# Shaping an antibody against a Streptomyces DUF6415 protein

A tryptophan on a helix sits in the middle of this site, offering a broad aromatic face among charged and polar neighbours. It belongs to a DUF6415 family natural product biosynthesis protein from Streptomyces, possibly a single domain of it, and the binder is an antibody Fv. Every structure and outcome here is computed, so experiments could tell a different story.

Target sequence: MSDTREMASGTAPLDLATMREAVDRLLDPDAVPDALPPVREELVTLTLQIRGHLQLILSELEQSIGRLQPGSVCRYTLRQCLWEAHSRLEAQPSSRYGGEVGHARRLARVLRALCEHYEQMAQPPS

Starting design: VH: QVQLVQSGAEVKKPGSSVKVSCKASGYTSTISADNWVRQAPGQGLEWMGEIVPFWGLLYYNEKFKAKATITADKSTSTAYMELSSLRSEDTAVYYCARPSKSNFTGMAYWGQGTTVTVSS VL: DIQMTQSPSSLSASVGDRVTITCRASQDVDDVLNWYQQKPGKAPKLLIYYADRLQSGVPSRFSGSGSGTDFTFTISSLQPEDIATYFCQQGYLPPWTFGGGTKVEIK

Co-folded model of the target and the binder:
Amino acid sequence: MSDTREMASGTAPLDLATMREAVDRLLDPDAVPDALPPVREELVTLTLQIRGHLQLILSELEQSIGRLQPGSVCRYTLRQCLWEAHSRLEAQPSSRYGGEVGHARRLARVLRALCEHYEQMAQPPS
Amino acid sequence: QVQLVQSGAEVKKPGSSVKVSCKASGYTSTISADNWVRQAPGQGLEWMGEIVPFWGLLYYNEKFKAKATITADKSTSTAYMELSSLRSEDTAVYYCARPSKSNFTGMAYWGQGTTVTVSS
Amino acid sequence: DIQMTQSPSSLSASVGDRVTITCRASQDVDDVLNWYQQKPGKAPKLLIYYADRLQSGVPSRFSGSGSGTDFTFTISSLQPEDIATYFCQQGYLPPWTFGGGTKVEIK
């Protein structure tokens, strides 16, 4: 399990590199060369890491969504992504839906999308 | 288990206004989106707008932006829609509806509808 | 706005018949298409979401298919309780829009 201190840095910008590293361990074909899926112990650790990252980035993005113009594509796509993140965090793994691996990968995909939204919102006009 | 209960039917004169309520119960998710859908007599369904109280988001279908005002009260789990400057063509059934947590693009839960009749 | 064209506008069929309703979007909506049943005097009821996924509690005789712009809704064996109007709805981009409806009756 990753060091939780990195996830709780309340005043600093989010560490997207750390978040993306965890995502890539589940989703990037180059980062998972031979063993797909990870062994069970690794899967449990990665899932906990991804859930922690989701809590952090959700907190930031939810504070910021009101700055986006109502009716804009950016606001709508972020709203849908935040909604999906809450849904995935509340869901329980099921054997019918690919079990624990599928659950972890769905969480990772949402986290990846939220990282993109966070970067886009952090870009000041030059 | 989820129930949306709307206020009762209204008969209104042209030029007046009406406020329809929609109270939710049994909904356990932190996030909800209160949608309003109109159905004129013998006609199809038209999406009017939504409010997401948790994030303070409000979005109107442009067609209804000047006619409708959507609000919500989180403490009572109640959404409202007010129609202003009523005309005879505003006669319709007005539904509130909510998506589920697993399908945020479809309306899994519907109120029973509120008939608003505008006649002189 | 994305326009949804639904056909036919009405149909009559016998109990046990296979019923097919189509819905066309004016632009690509991926698979974000829902189907609803509305009985007279009642609110719509969600049957199918994401084009082909069955809502909980909905009988398996109902199904959907398609992606992009062309979608199909099927009742494999029409039952008397299926008398209703059926609507498609795209949830891809607001304003979310509905098809004009298909009224299904028993001969």

Numbering runs sequentially along each chain rather than following an antibody scheme. Binder residues are marked heavy or light, and unmarked ones belong to the target.

The tryptophan is W83, and heavy I31, A33, W55, P99 and F104 gather around it. Nearby, R79 forms a salt bridge with heavy E50, while light CDR3 rests against Y76. Each mutant is built on the running best, initially the starting design, and compared with it.

## 1. Heavy W55L/K101H/F104N

Heavy W55 hydrogen-bonds to E62 and lies against R79, L82 and W83. Heavy K101 pairs with E90 and makes a backbone hydrogen bond to S87, while heavy F104 covers Q80 and W83.

Predicted binding is weaker, and the starting design stays. The mutant has no reliable placement on the target. Leucine cannot replace the indole's hydrogen bond, and two aromatic neighbours of W83 disappear together. Either loss could matter, as could that of the salt bridge.

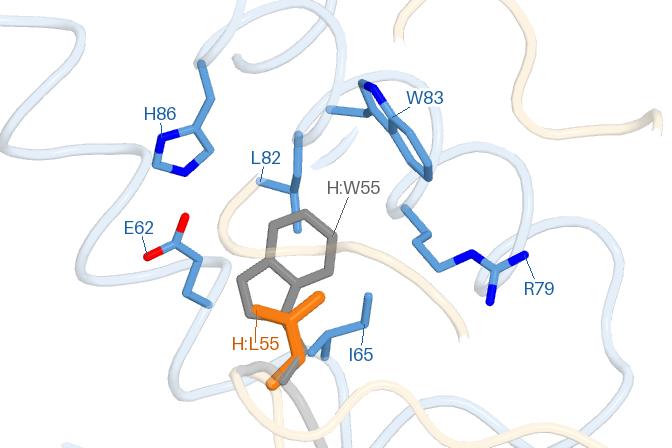
Heavy W55L near E62, R79, L82 and W83, with the old side chain in gray, the new one in orange and target residues in blue. Dashes in these pictures mark polar contacts in a single prediction; the text follows the consensus of the predictions, so the two can differ.

## 2. Heavy K101P with light Y92F/W96Y

Heavy K101 again gives up its link to E90. In the light chain, Y92 grazes Y76, and W96 rests against the same ring.

The combination is predicted to strengthen binding and becomes the running best. Heavy P101 only brushes W83 and S87. Light F92 and Y96 keep much the same relationship to Y76 as their predecessors, and light L93 gains contact with V73. The lysine's salt bridge is evidently dispensable in this setting. Proline may steady heavy CDR3, or the smaller aromatics may let light CDR3 settle, but no single swap can take the credit.

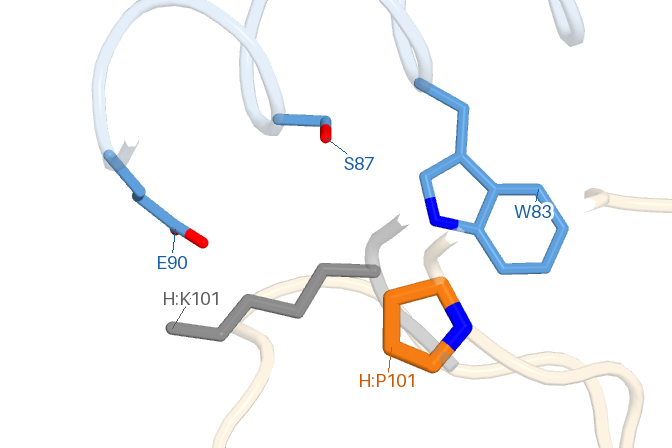
Heavy K101P beside W83, S87 and E90.

## 3. Heavy I31V/T105D with light P94L

Heavy I31 lies across W83 and H86. Heavy T105 has no persistent partner on the target, and light P94 now just skims G71.

Predicted binding is much weaker, with no convincing bound arrangement, and mutant 2 remains the running best. Valine trims a hydrophobic contact, aspartate adds a charge, and leucine removes a backbone constraint. This mutant cannot distinguish among those explanations.

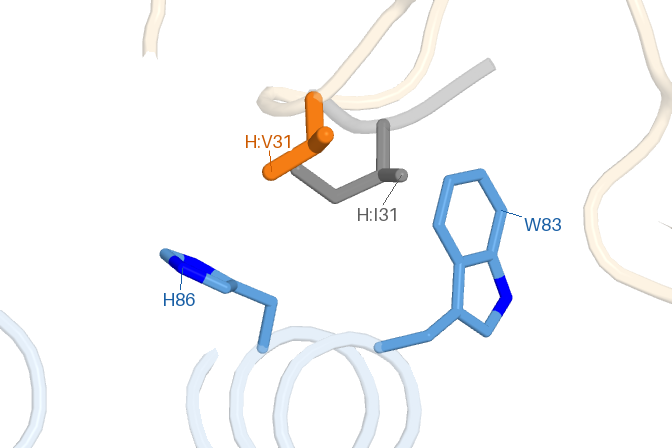
Heavy I31V next to W83 and H86.

## 4. Heavy S29N/F54L/L57V

Heavy S29 lightly touches E90, heavy F54 leans on H86, and heavy L57 reaches I65 and R79.

These swaps are predicted to weaken binding sharply and are dropped. The complex has no dependable pose. Although leucine and valine are still hydrophobic, both are smaller than the residues they replace, so heavy CDR2 may lose its fit at two places. A contribution from the asparagine cannot be excluded.

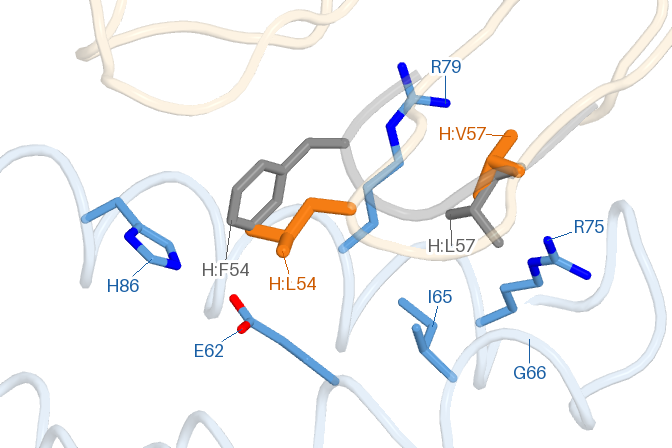
Heavy L57V and F54L, with I65, R75, R79 and H86 among the target residues drawn.

## 5. Heavy A33W/E50Q/V52D

Heavy A33 sits against W83, heavy E50 forms the salt bridge with R79, and heavy V52 makes glancing contact with that arginine.

Again predicted binding is far weaker, and the running best is unchanged. No trustworthy pose emerges. A tryptophan probably crowds the space that alanine occupies beside W83, and glutamine removes the charge facing R79. The new aspartate might seem a substitute for that charge, but it does not rescue this combination.

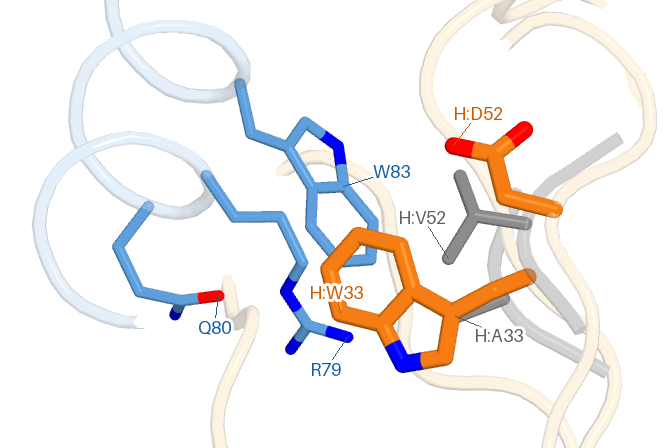
Heavy A33W and V52D laid onto the earlier design's pose, near R79, Q80 and W83.

## 6. Heavy F54Y/Y59H with light L93M

Heavy F54 contacts H86, and heavy Y59 covers the target loop at P70 and G71. Light L93 lies against V73 and Y76.

Predicted binding is weaker, so mutant 2 stays. Heavy Y54 still meets H86, but heavy H59 only skims the loop, and light M93 keeps V73 while losing Y76. Heavy F104 also loses a contact with E84. Thinner packing along the edge of the site is a plausible cause, though the swaps are not tested separately.

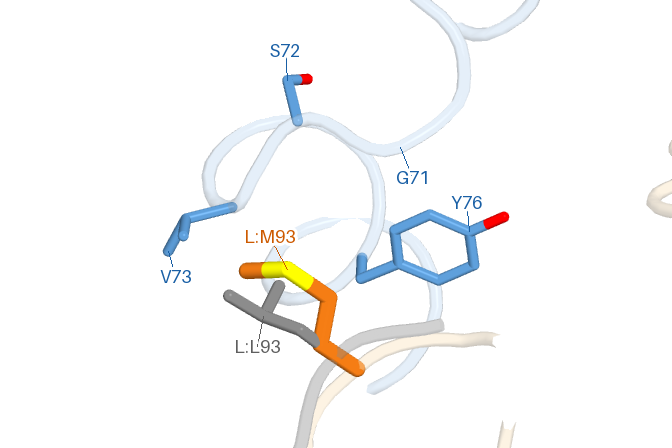
Light L93M beside G71, S72, V73 and Y76.

## 7. Heavy N103D/T105D with light F92Y

Neither heavy N103 nor heavy T105 holds a lasting contact with the target. Light F92, here returned to its original tyrosine, just brushes Y76.

The mutant is predicted to weaken binding greatly and is set aside, with no credible docking. The old contacts do little to explain this. Two new negative charges may disturb heavy CDR3, and it is worth noting that mutant 3 also carries heavy T105D.

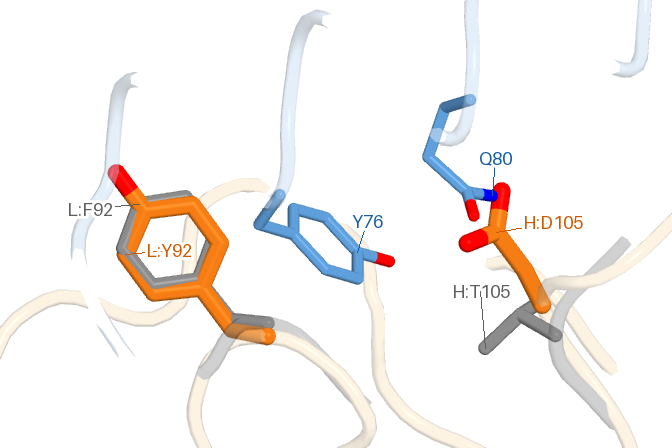
Heavy T105D and light F92Y superimposed on the earlier design's pose, near Y76 and Q80.

## 8. Heavy F104P

In the running best, heavy F104 makes a backbone hydrogen bond to Q80 and spreads over W83, E84 and S87.

Predicted binding is stronger, and this mutant becomes the running best. Heavy P104 nestles against Q80 and W83 without the old hydrogen bond. Heavy P101 gains a backbone hydrogen bond to W83, while heavy L57 loses contact with R79.

Here the gain belongs to one swap. Proline restricts the backbone while still offering a nonpolar ring, so it may hold the loop in a shape that suits the helix. That fit appears to be worth more than the phenylalanine's larger surface.

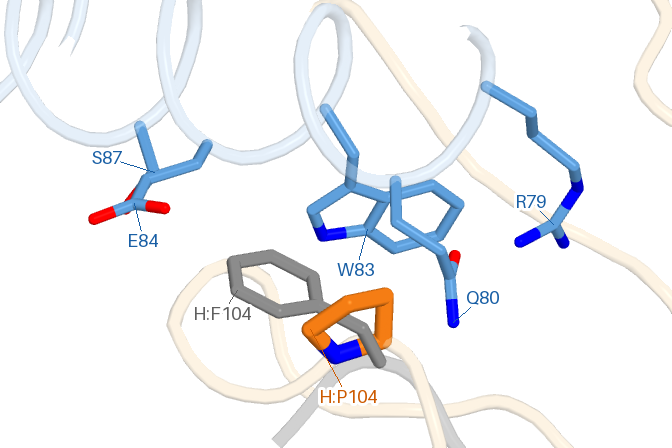
Heavy F104P among R79, Q80, W83, E84 and S87.

## 9. Heavy T105H

Heavy T105, next to the new proline, now makes slight contact with Q80.

Histidine is predicted to weaken binding, and mutant 8 is kept. Yet heavy H105 reaches both Y76 and Q80 and hydrogen-bonds to the latter, so the contacts do not explain the result. Perhaps the compact, branched threonine supports the loop's shape in a way histidine cannot.

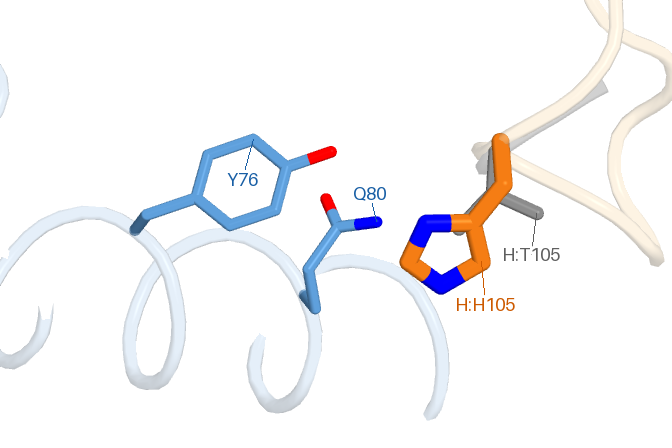
Heavy T105H beside Y76 and Q80.

## 10. Heavy S32R

Heavy S32 grazes W83, between two residues that press on it more firmly.

Predicted binding is essentially unchanged, and the swap is not adopted. Heavy R32 touches W83 just as lightly. Arginine can stack on an indole, but nothing suggests that it does so here. The side chain probably points away from the interface.

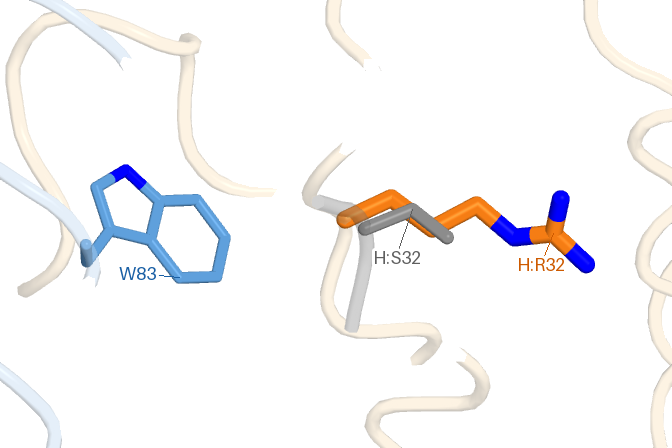
Heavy S32R near W83.

## 11. Heavy T105D

This swap now comes alone, replacing the threonine that brushes Q80.

Predicted binding is far weaker, the pose becomes uncertain, and mutant 8 stays. Aspartate is therefore sufficient to do the damage in this background, and it may account for mutants 3 and 7 too. Since histidine also fares poorly, the threonine probably has a structural role. A carboxylate could add the cost of partly burying a charge.

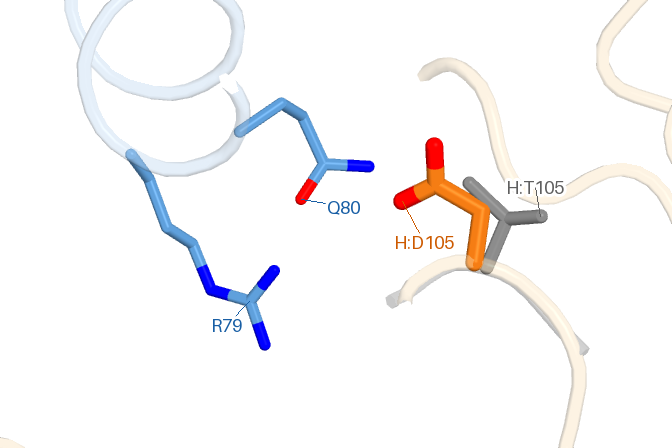
Heavy T105D laid onto the earlier design's pose, near R79 and Q80.

## 12. Heavy I31V/S102D/T105D

Heavy I31 bridges W83 and H86, while heavy S102 and T105 lightly touch S87 and Q80, respectively.

The trio is predicted to weaken binding severely and is discarded. Again there is no well-defined complex. Heavy T105D alone does as much, so we learn little about the other swaps, except that they do not compensate for it.

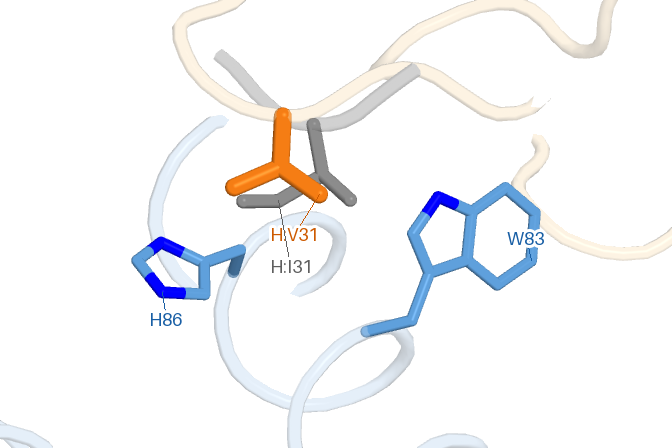
Heavy I31V alongside W83 and H86.

## 13. Heavy Y27P/E50S/P104L

Heavy Y27 skims W83, heavy E50 pairs with R79, and heavy P104 sits against Q80 and W83.

Predicted binding falls a long way, leaving the running best in place. The mutant cannot be positioned reliably. Serine is too short and lacks the charge to replace the glutamate, leucine undoes the favorable proline, and the new proline may distort heavy CDR1. The salt bridge looks important, but as in mutant 5, its loss is mixed with other changes.

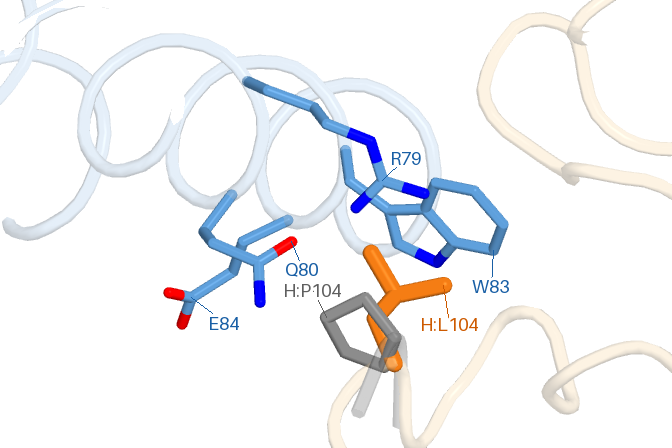
Heavy P104L superimposed on the earlier design's pose, near R79, Q80, W83 and E84.

## 14. Heavy S102D

Heavy S102 has only a marginal contact with S87.

The swap leaves predicted binding about the same, and the serine is retained. Heavy D102 brushes S87 in the same way and probably stays exposed to solvent. Heavy CDR3 can therefore accept a negative charge, depending on where it goes.

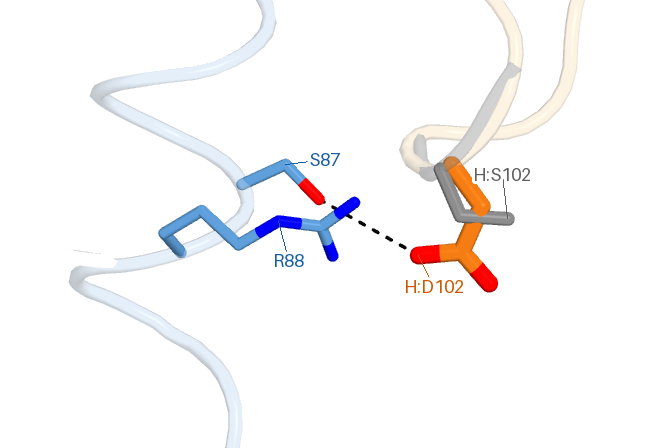
Heavy S102D near S87 and R88.

## 15. Heavy Y27N/S29D with light Y96V

Heavy Y27 lightly touches W83, heavy S29 now hydrogen-bonds to E90, and light Y96 rests against Y76.

Predicted binding is much weaker, and the swaps are not kept. Heavy N27 and D29 have no stable target contacts, heavy T30 loses its hydrogen bonds to E90, and light V96 scarcely reaches Y76. Heavy Y59 shifts from P70 toward Y76, heavy L57 regains R79, and the light G91 backbone hydrogen-bonds to Q80, but these do not make up the difference. Repulsion between the aspartate and E90 is one likely cause, and the missing aromatic ring beside Y76 is another.

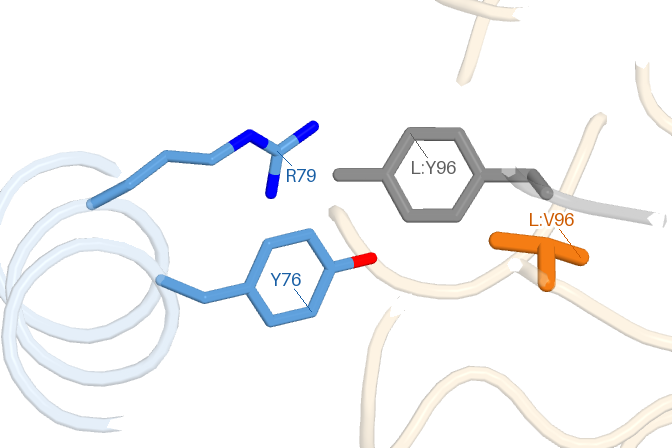
Light Y96V beside Y76 and R79.

## The resulting design and what the target wants

The overall best is mutant 8, carrying heavy K101P/F104P and light Y92F/W96Y. Its predicted binding is far stronger than that of the starting design, although the modelled interface is only moderately certain.

Final design: VH: QVQLVQSGAEVKKPGSSVKVSCKASGYTSTISADNWVRQAPGQGLEWMGEIVPFWGLLYYNEKFKAKATITADKSTSTAYMELSSLRSEDTAVYYCARPSPSNPTGMAYWGQGTTVTVSS VL: DIQMTQSPSSLSASVGDRVTITCRASQDVDDVLNWYQQKPGKAPKLLIYYADRLQSGVPSRFSGSGSGTDFTFTISSLQPEDIATYFCQQGFLPPYTFGGGTKVEIK

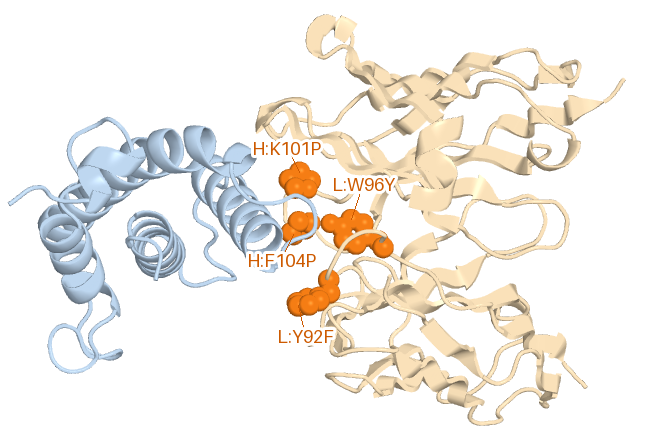
The whole final complex, with the target in pale blue, the binder in pale orange and side chains that differ from the start as orange spheres.

The predictions favor a close, nonpolar surround for W83, built from heavy I31, a small A33, W55, P99 and P104. Proline at heavy 104 is the one improvement isolated by a single swap, and the backbone of heavy P101 adds hydrogen bonds to W83 and S87.

Around that core, the favored design offers an acid, heavy E50, to R79, and hydrogen-bond donors to the target's glutamates: heavy W55 for E62, and heavy S29 and T30 for E90. Aromatic rings at heavy 54, heavy 59 and light 96 meet H86, the P70–G71 loop and Y76, respectively. Heavy L57 covers I65, and light L93 and P94 complete the patch around V73 and Y76. Support for these choices comes from modelled contacts and combined swaps, so their individual weights remain uncertain.

The clearest predicted warning is to keep threonine at heavy 105 rather than histidine or, especially, aspartate. More tentatively, the predictions discourage shrinking the hydrophobic contacts, crowding W83, neutralizing heavy E50 or placing an acid beside E90. Heavy 32 and 102 each tolerate the charged residue tried there, with no predicted gain.